# Interface mutations in a minibinder designed against the TnsA endonuclease N-terminal domain

Target, the N-terminal domain of TnsA endonuclease from Pseudomonas: MPKRSRTSYFTKRGQHFGNLWAVYSCLVDEVLLLSTDRQLAHWLLFLEFSPSVKTFSFKPGAIELAQNPKLTLNYHVEVVPVEGNNELHYLQTEGYTEGFSEKVLAASRFRYKYREFSDNDWTPRRDHILPLLKVTSFLAGCRKQYIPLALRDNAIKYILRIRSGTLRGFLSAFPEFERNLILVTFARLFLERVIFVDFEFSFFSQDTRWSSNEH

Starting design, a helical minibinder of 64 residues: MTLEELKREVIGYIEHTLEEEPDFFKTDELRDQFYDALERTKNAETKDEVKDIAHEANNLYFFN

In silico complex, binder last:
Amino acid sequence: MPKRSRTSYFTKRGQHFGNLWAVYSCLVDEVLLLSTDRQLAHWLLFLEFSPSVKTFSFKPGAIELAQNPKLTLNYHVEVVPVEGNNELHYLQTEGYTEGFSEKVLAASRFRYKYREFSDNDWTPRRDHILPLLKVTSFLAGCRKQYIPLALRDNAIKYILRIRSGTLRGFLSAFPEFERNLILVTFARLFLERVIFVDFEFSFFSQDTRWSSNEH
Amino acid sequence: MTLEELKREVIGYIEHTLEEEPDFFKTDELRDQFYDALERTKNAETKDEVKDIAHEANNLYFFN
Repeated sequence: MPKRSRTSYFTKRGQHFGNLWAVYSCLVDEVLLLSTDRQLAHWLLFLEFSPSVKTFSFKPGAIELAQNPKLTLNYHVEVVPVEGNNELHYLQTEGYTEGFSEKVLAASRFRYKYREFSDNDWTPRRDHILPLLKVTSFLAGCRKQYIPLALRDNAIKYILRIRSGTLRGFLSAFPEFERNLILVTFARLFLERVIFVDFEFSFFSQDTRWSSNEH
Repeated sequence: MTLEELKREVIGYIEHTLEEEPDFFKTDELRDQFYDALERTKNAETKDEVKDIAHEANNLYFFN
């Protein structure tokens, strides 16, 4: 069993206390405290809304992949995908990493997929971070609200029949229920991965698109 | 991260915002909400309480 140790992602910028992000994660069901590093916040939000991610853990650490010679792999996030090997993710802030192929190969011998991300992965999407935070804040408020079984059952039947559509269509499909309750139902079905919703390009609006998950 | 470390970080965030972001506090209500969050953080007994307070403060800051 590979040895693990804890490390840190926290920079000295966080010591000024104007650099805190408190983000609710539905996959982890907790509030995550992050530095104001936009790339870290965006990366974790990307994982939150990815249908291929079952869960993740933001606990920076290092794992010993070999003992002779010693090889230690640093990571920031461990990801449990819906399918396949667990992934070790590293956010590179200083450019490209030498020895990337060696790290990938060594990790694969212990059944880990090693991935690196950089600012280039997130820079084109920088304006989406606040809308996504608004979505996660709404989802946090929805997680414990009561939903009538009739509405939930009708919504699941609708999703299986229609297969994809817009939030406008979904809200209109259940006229016997209050609009806010239908919206909460939509959010809960997303949290349960019954539907996929691409919030990154379609901020939570009546034009937001959804599709049925095969899971 | 221990409860005390978490509390220190959230207290620091709230105090920094109160001291260095006067333009954010357009109303006495917003300022009172941040002072309330500060006291609730100081009195919090669990990590979850502190995280929830931080989340509330963040929402006030980003969406008002």

The target site combines a loop (F17, G18), strands (N19 to A22, E30, V31, L33, S35) and a helical region (L130, L133, K134, S137, A140, R143), mixing hydrophobic side chains with polar and charged groups. All structures and outcomes are computed rather than measured, with changes in binding reflecting how a structure prediction model rates each variant's interface.

Mutations always refer to the binder. Each trial is built on, and compared with, the best design so far. Initially this is the starting design, which has no reliable placement on the target.

## Trial 1: Y13W, H55L

Y13W in helix 1 and H55L in helix 3 are together predicted to be strongly beneficial. The binder now adopts a defined pose, with W13 against target L20 and L55 against target A22 and V31. A larger aromatic ring and an aliphatic replacement for polar histidine both plausibly suit these hydrophobic strand residues, though their contributions cannot be separated. Both mutations are carried forward.

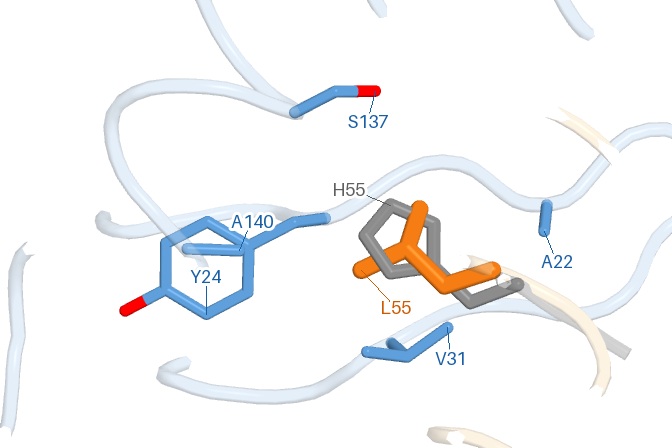
H55L is shown with the old side chain in gray, the new one in orange, and target A22, Y24, V31, S137 and A140 in blue. In every panel, a dashed line is a polar contact in that particular model; some don't hold up in repeat predictions, and the text doesn't count them.

## Trial 2: L6I, K51G, N58V

Combining L6I in helix 1 with K51G and N58V in helix 3 is predicted to be strongly deleterious, and the variant is dropped. Beforehand, L6 only grazes target L33, while K51 forms a salt bridge with target E30 and lies along V31 and L33. Binder N58 hydrogen-bonds to the backbone of target L20 and A22 and rests against W21 and A22. Glycine cannot form the salt bridge and valine has no amide side chain, either of which may explain why the pose becomes uncertain.

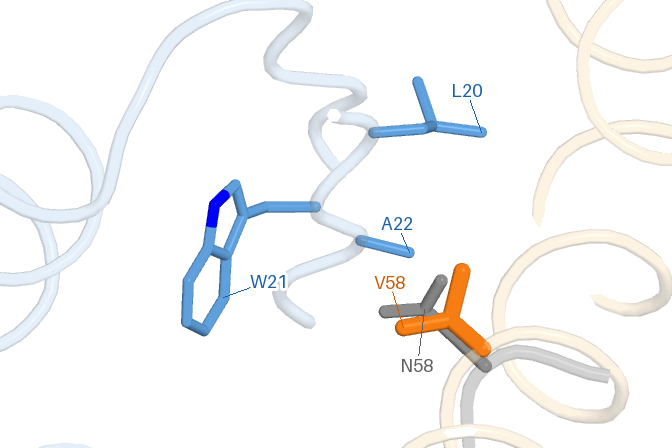
N58V is shown with target L20, W21 and A22.

## Trial 3: N58Y, F63H

The helix 3 pair N58Y and F63H is predicted to be highly deleterious and is not kept. In the best design so far, F63 sits against target L130, L133 and K134. Histidine offers this largely hydrophobic patch a smaller, more polar ring, and tyrosine is probably too long to reproduce the backbone hydrogen bonds of N58. No dependable pose remains.

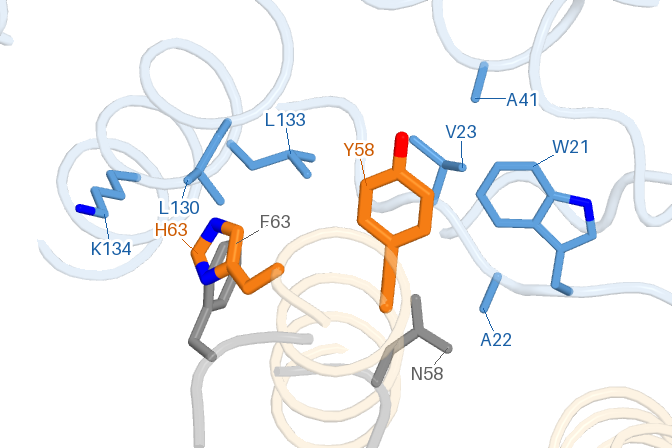
N58Y and F63H appear with target residues including W21, A22, L130, L133 and K134.

## Trial 4: N58R, F63Y

N58R with F63Y, at the same positions, is predicted to be strongly deleterious, leaving the best design so far unchanged. The binder can no longer be placed reliably. Arginine can donate hydrogen bonds, but its length may not suit the space beside target L20 and A22, while tyrosine brings a hydroxyl toward target L130 and L133.

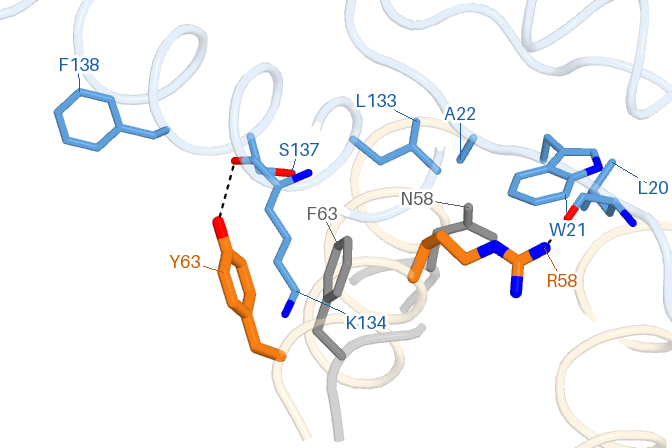
N58R and F63Y are drawn with target residues including L20, W21, A22, L133 and K134.

## Trial 5: L55A, N59V, F63Y

Changing helix 3 by L55A, N59V and F63Y is predicted to be severely deleterious, and none of these is retained. Alanine removes most of the side chain that covers target A22 and V31, valine cannot replace the hydrogen bond from N59 to target S137, and the ring at position 63 becomes more polar. Any of these could contribute to the loss of a defined pose.

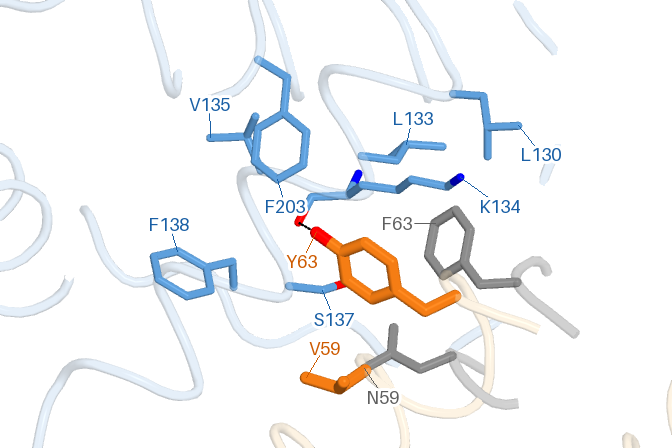
F63Y and N59V are shown among target residues including L130, L133, K134 and S137.

## Trial 6: K51L, D52A

K51L and D52A, neighbors in helix 3, are predicted to be strongly deleterious and are discarded. The binder stays docked, and L51 preserves the packing against target V31 and L33. However, the salt bridges from K51 to target E30 and from D52 to target R143 disappear. A52 makes no lasting contact, and binder A54 also loses touch with target L33. This suggests that hydrophobic packing here cannot substitute for complementary charges.

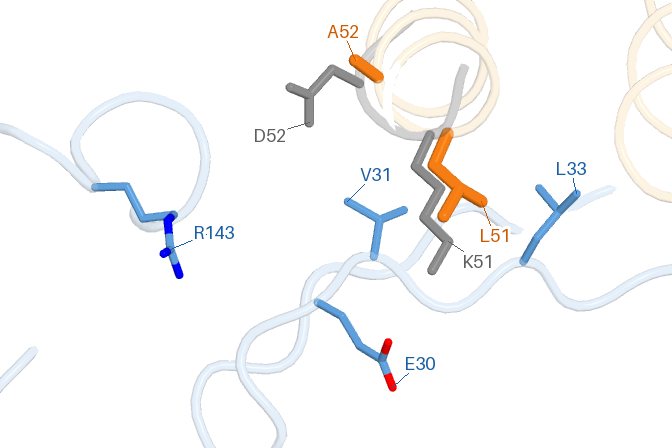
K51L and D52A appear with target E30, V31, L33 and R143.

## Trial 7: H16Y, N58I

The effect of H16Y in helix 1 with N58I in helix 3 is predicted to be highly deleterious, so neither is adopted. H16 normally leans on target loop residues F17 and G18, but the variant's pose is too uncertain to show whether tyrosine can do likewise. Isoleucine cannot make the side-chain hydrogen bonds of N58, a plausible contributor.

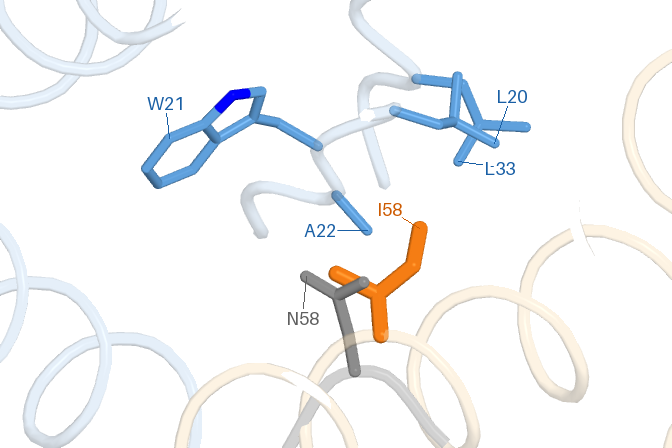
N58I is shown with target L20, W21, A22 and L33.

## Trial 8: K51R, N58M

K51R and N58M in helix 3 are predicted to be strongly deleterious and are set aside. Arginine conserves the positive charge that pairs with target E30, yet the binder loses its defined position. Methionine's inability to replace the amide of N58 offers an explanation, although the bulkier tip of arginine may also fit poorly.

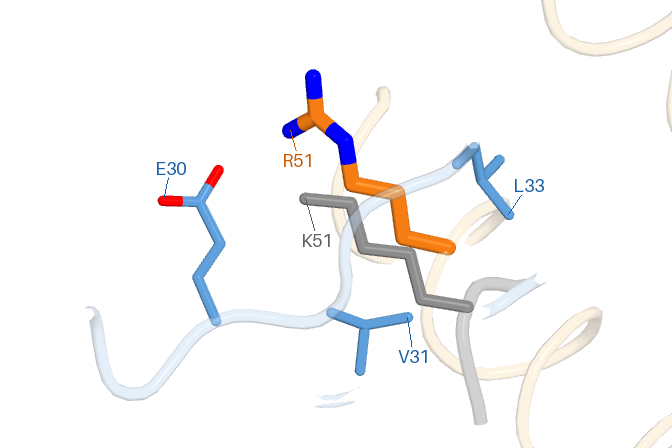
K51R is drawn with target E30, V31 and L33.

## Trial 9: L55P, F63S

Introducing L55P and F63S into helix 3 is predicted to be severely deleterious, and the best design so far stands. Proline lacks a backbone NH and probably distorts the helix where it meets target A22 and V31. Serine removes the ring that covers target L130, L133 and K134. No reliable complex emerges.

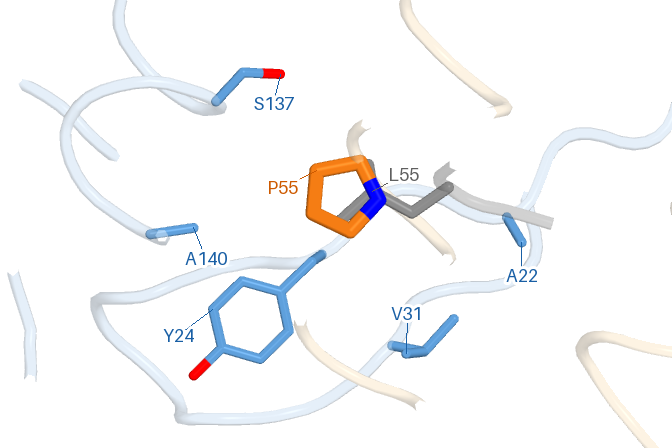
L55P appears with target A22, Y24, V31, S137 and A140.

## Trial 10: A54K, N58R, F63Y

The helix 3 combination A54K, N58R and F63Y is predicted to be strongly deleterious and is dropped. It replaces a small side chain beside target L33 with a long, charged one, and the pose is unresolved. Because N58R and F63Y already unsettle the pose in trial 4, little can be inferred about lysine except that it does not rescue them.

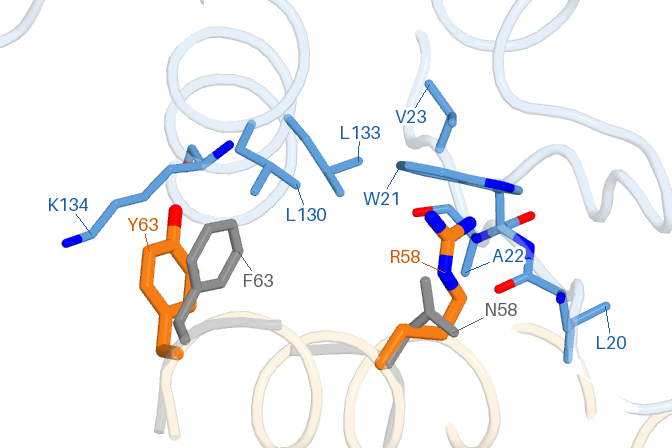
N58R and F63Y, with the variant laid onto the earlier design's pose, are shown near target residues including L20, W21, A22, L130 and L133.

## Trial 11: W13F, N58H

W13F in helix 1 together with N58H in helix 3 is predicted to be highly deleterious, and neither is kept. Phenylalanine offers target L20 less surface than tryptophan, and histidine presents its hydrogen-bonding groups in a different geometry from asparagine. The binder's placement becomes uncertain, suggesting that shape matters at one or both positions.

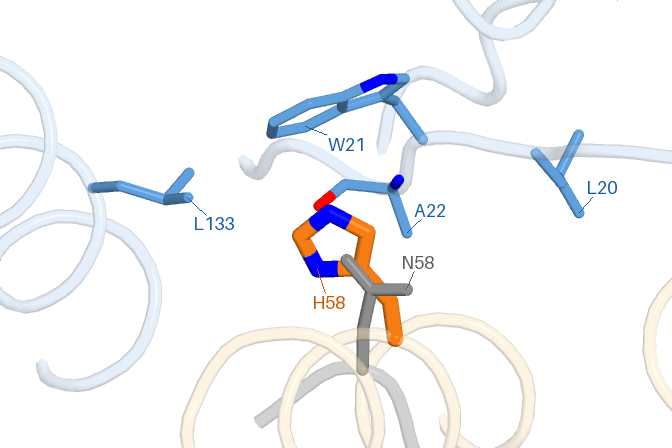
N58H is shown with target L20, W21, A22 and L133.

## Trial 12: R8E, E9L, A37G

R8E and E9L in helix 1, with A37G in helix 2, are predicted to be beneficial. Position 9 trades a hydrogen bond to target S35 for packing against target L20 and S35, plausibly extending the hydrophobic surface beside binder W13. Position 8, previously without a stable contact, now brushes target F17, while position 37 has no persistent contact in either form. Leucine is a likely contributor but is not tested alone. All three mutations are carried forward.

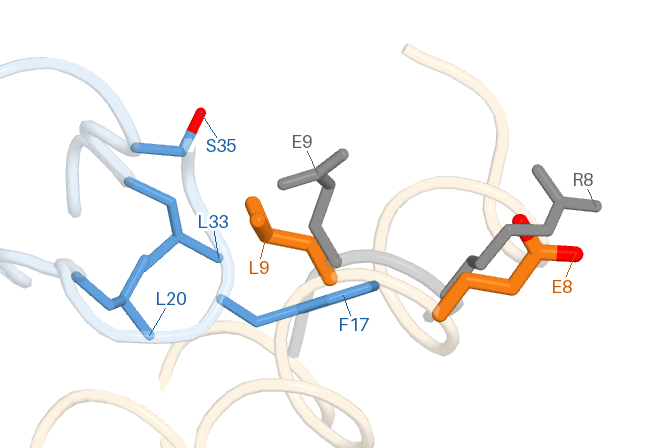
E9L and R8E appear with target F17, L20, L33 and S35.

## Trial 13: L9Y, W13F

The helix 1 pair L9Y and W13F is predicted to be strongly deleterious and is discarded. In the best design so far, L9 and W13 both press against target L20. Enlarging one while shrinking the other may spoil their joint fit, and the variant has no well-defined pose.

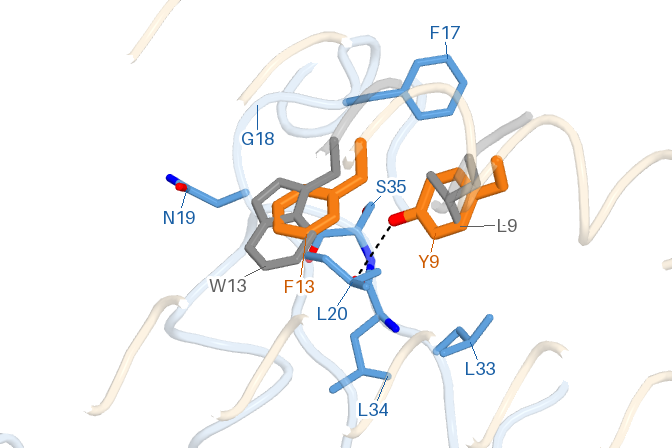
L9Y and W13F are drawn with target residues including F17, L20, L33 and S35.

## Trial 14: K51E, N58E

K51E and N58E in helix 3 are predicted to be severely deleterious and are not retained. The charge reversal at position 51 would turn attraction to target E30 into repulsion. At position 58, a charged glutamate cannot donate a hydrogen bond to the target backbone and would be costly to bury. Either could account for the unresolved pose.

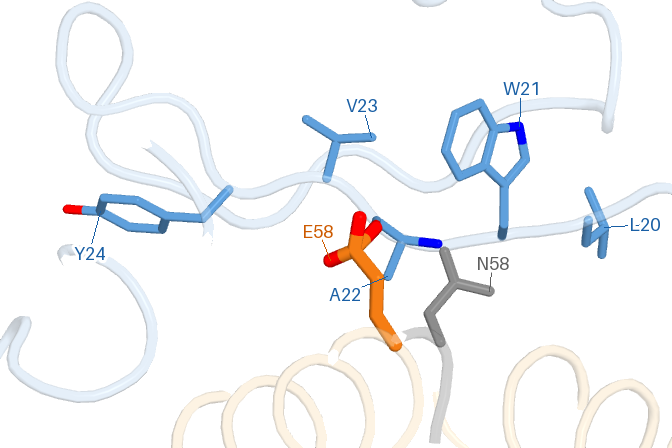
N58E is shown with target L20, W21, A22, V23 and Y24.

## Trial 15: L6A, A57V

L6A in helix 1 with A57V in helix 3 is predicted to be beneficial, and both are carried forward. Position 6 only skims target L33 before and after, position 57 makes no consistent target contact, and binder A54 loses its packing against target L33. The contacts do not explain the gain; an adjustment between the binder's own helices is one possibility.

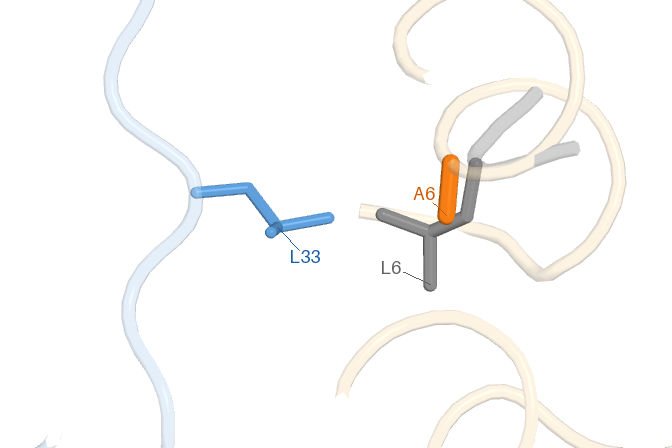
L6A appears beside target L33.

## Trial 16: D52N, F63Y

Pairing D52N with F63Y in helix 3 is predicted to be deleterious, so the best design so far is unchanged. Neutral N52 loses the salt bridge to target R143 and only grazes target V31. Y63 gains hydrogen bonds to the backbone of target L130 and K134 and still rests on K134, but gives up packing against L130 and L133. The new polar contacts apparently do not make up for these losses.

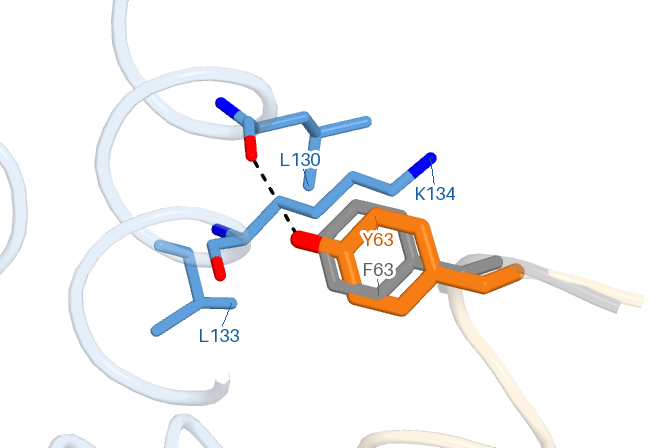
F63Y is shown with target L130, L133 and K134.

## Trial 17: L9Y, H16D, L55E

L9Y and H16D in helix 1, combined with L55E in helix 3, are predicted to be highly deleterious and are dropped. Carboxylates replace the side chains that cover target F17 and G18 and target A22 and V31, surfaces that offer little to offset a buried charge. Tyrosine may also crowd target L20 and S35. The variant cannot be positioned with confidence.

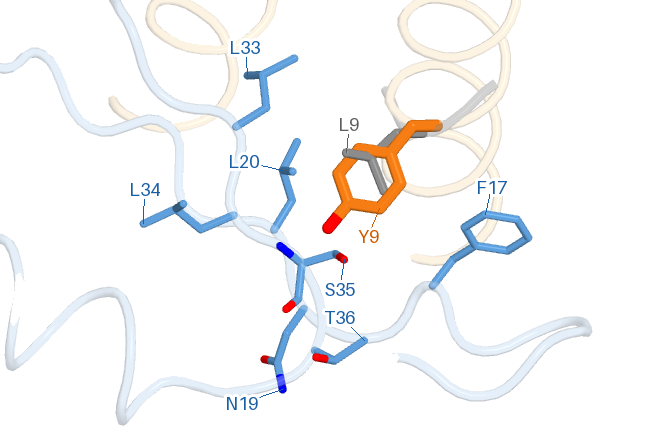
L9Y, with the variant laid onto the earlier design's pose, is drawn near target residues including F17, L20, L33 and S35.

## Trial 18: L9E, W13F, N58H

L9E and W13F in helix 1, with N58H in helix 3, are predicted to be strongly deleterious and are not adopted. A pose persists, in which E9 touches target S35 but no longer L20, while F13 still meets L20. H58 lies against target W21, A22 and L133 and keeps the backbone hydrogen bond to A22, but not that to L20. Binder F62 also loses contact with target L133. Reduced engagement around target L20 may underlie part of the decline.

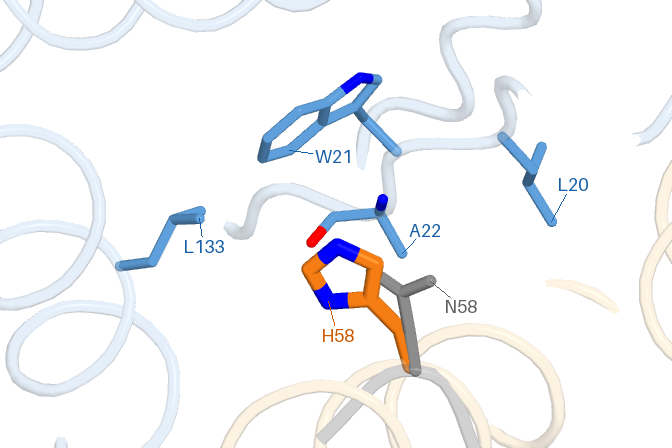
N58H appears with target L20, W21, A22 and L133.

## The best design and what the target favors

The overall best design comes from trial 15 and carries L6A, R8E, E9L, Y13W, A37G, H55L and A57V. Together these are predicted to be strongly beneficial relative to the start, and the interface is modelled with confidence.

Final sequence: MTLEEAKELVIGWIEHTLEEEPDFFKTDELRDQFYDGLERTKNAETKDEVKDIALEVNNLYFFN

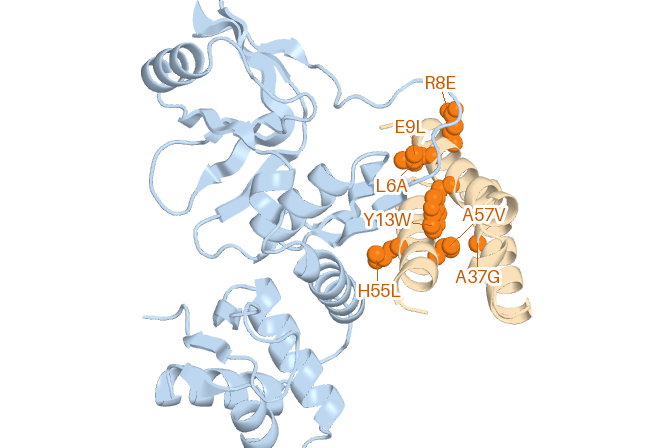
The whole final complex is shown with the target in pale blue, the binder in pale orange, and side chains that differ from the start as orange spheres.

The predictions favor a binder whose helix 3 spans the target's strands and helical region, supported by helix 1. Since every trial combines mutations, preferences at single positions remain inferences.

On helix 3, the favored hydrophobic residues are leucine at 55, against target A22 and V31, and phenylalanine at 63, against target L130, L133 and K134. Binder F62, never varied, links target W21 to L130 and L133. The favored polar residues are lysine at 51 and aspartate at 52, opposite target E30 and R143, asparagine at 58 for the backbone of target L20 and A22, and asparagine at 59 for target S137. On helix 1, the predictions favor leucine at 9 and tryptophan at 13 around target L20, with histidine at 16 beside target F17 and G18.

The predictions argue most consistently against replacing binder N58: every variant that does so fares much worse, whether the substitute is aliphatic, aromatic or charged. They also disfavor combinations that remove the salt bridges, shrink W13, put tyrosine or glutamate at 9, place alanine, proline or a negative charge at 55, or make position 63 more polar.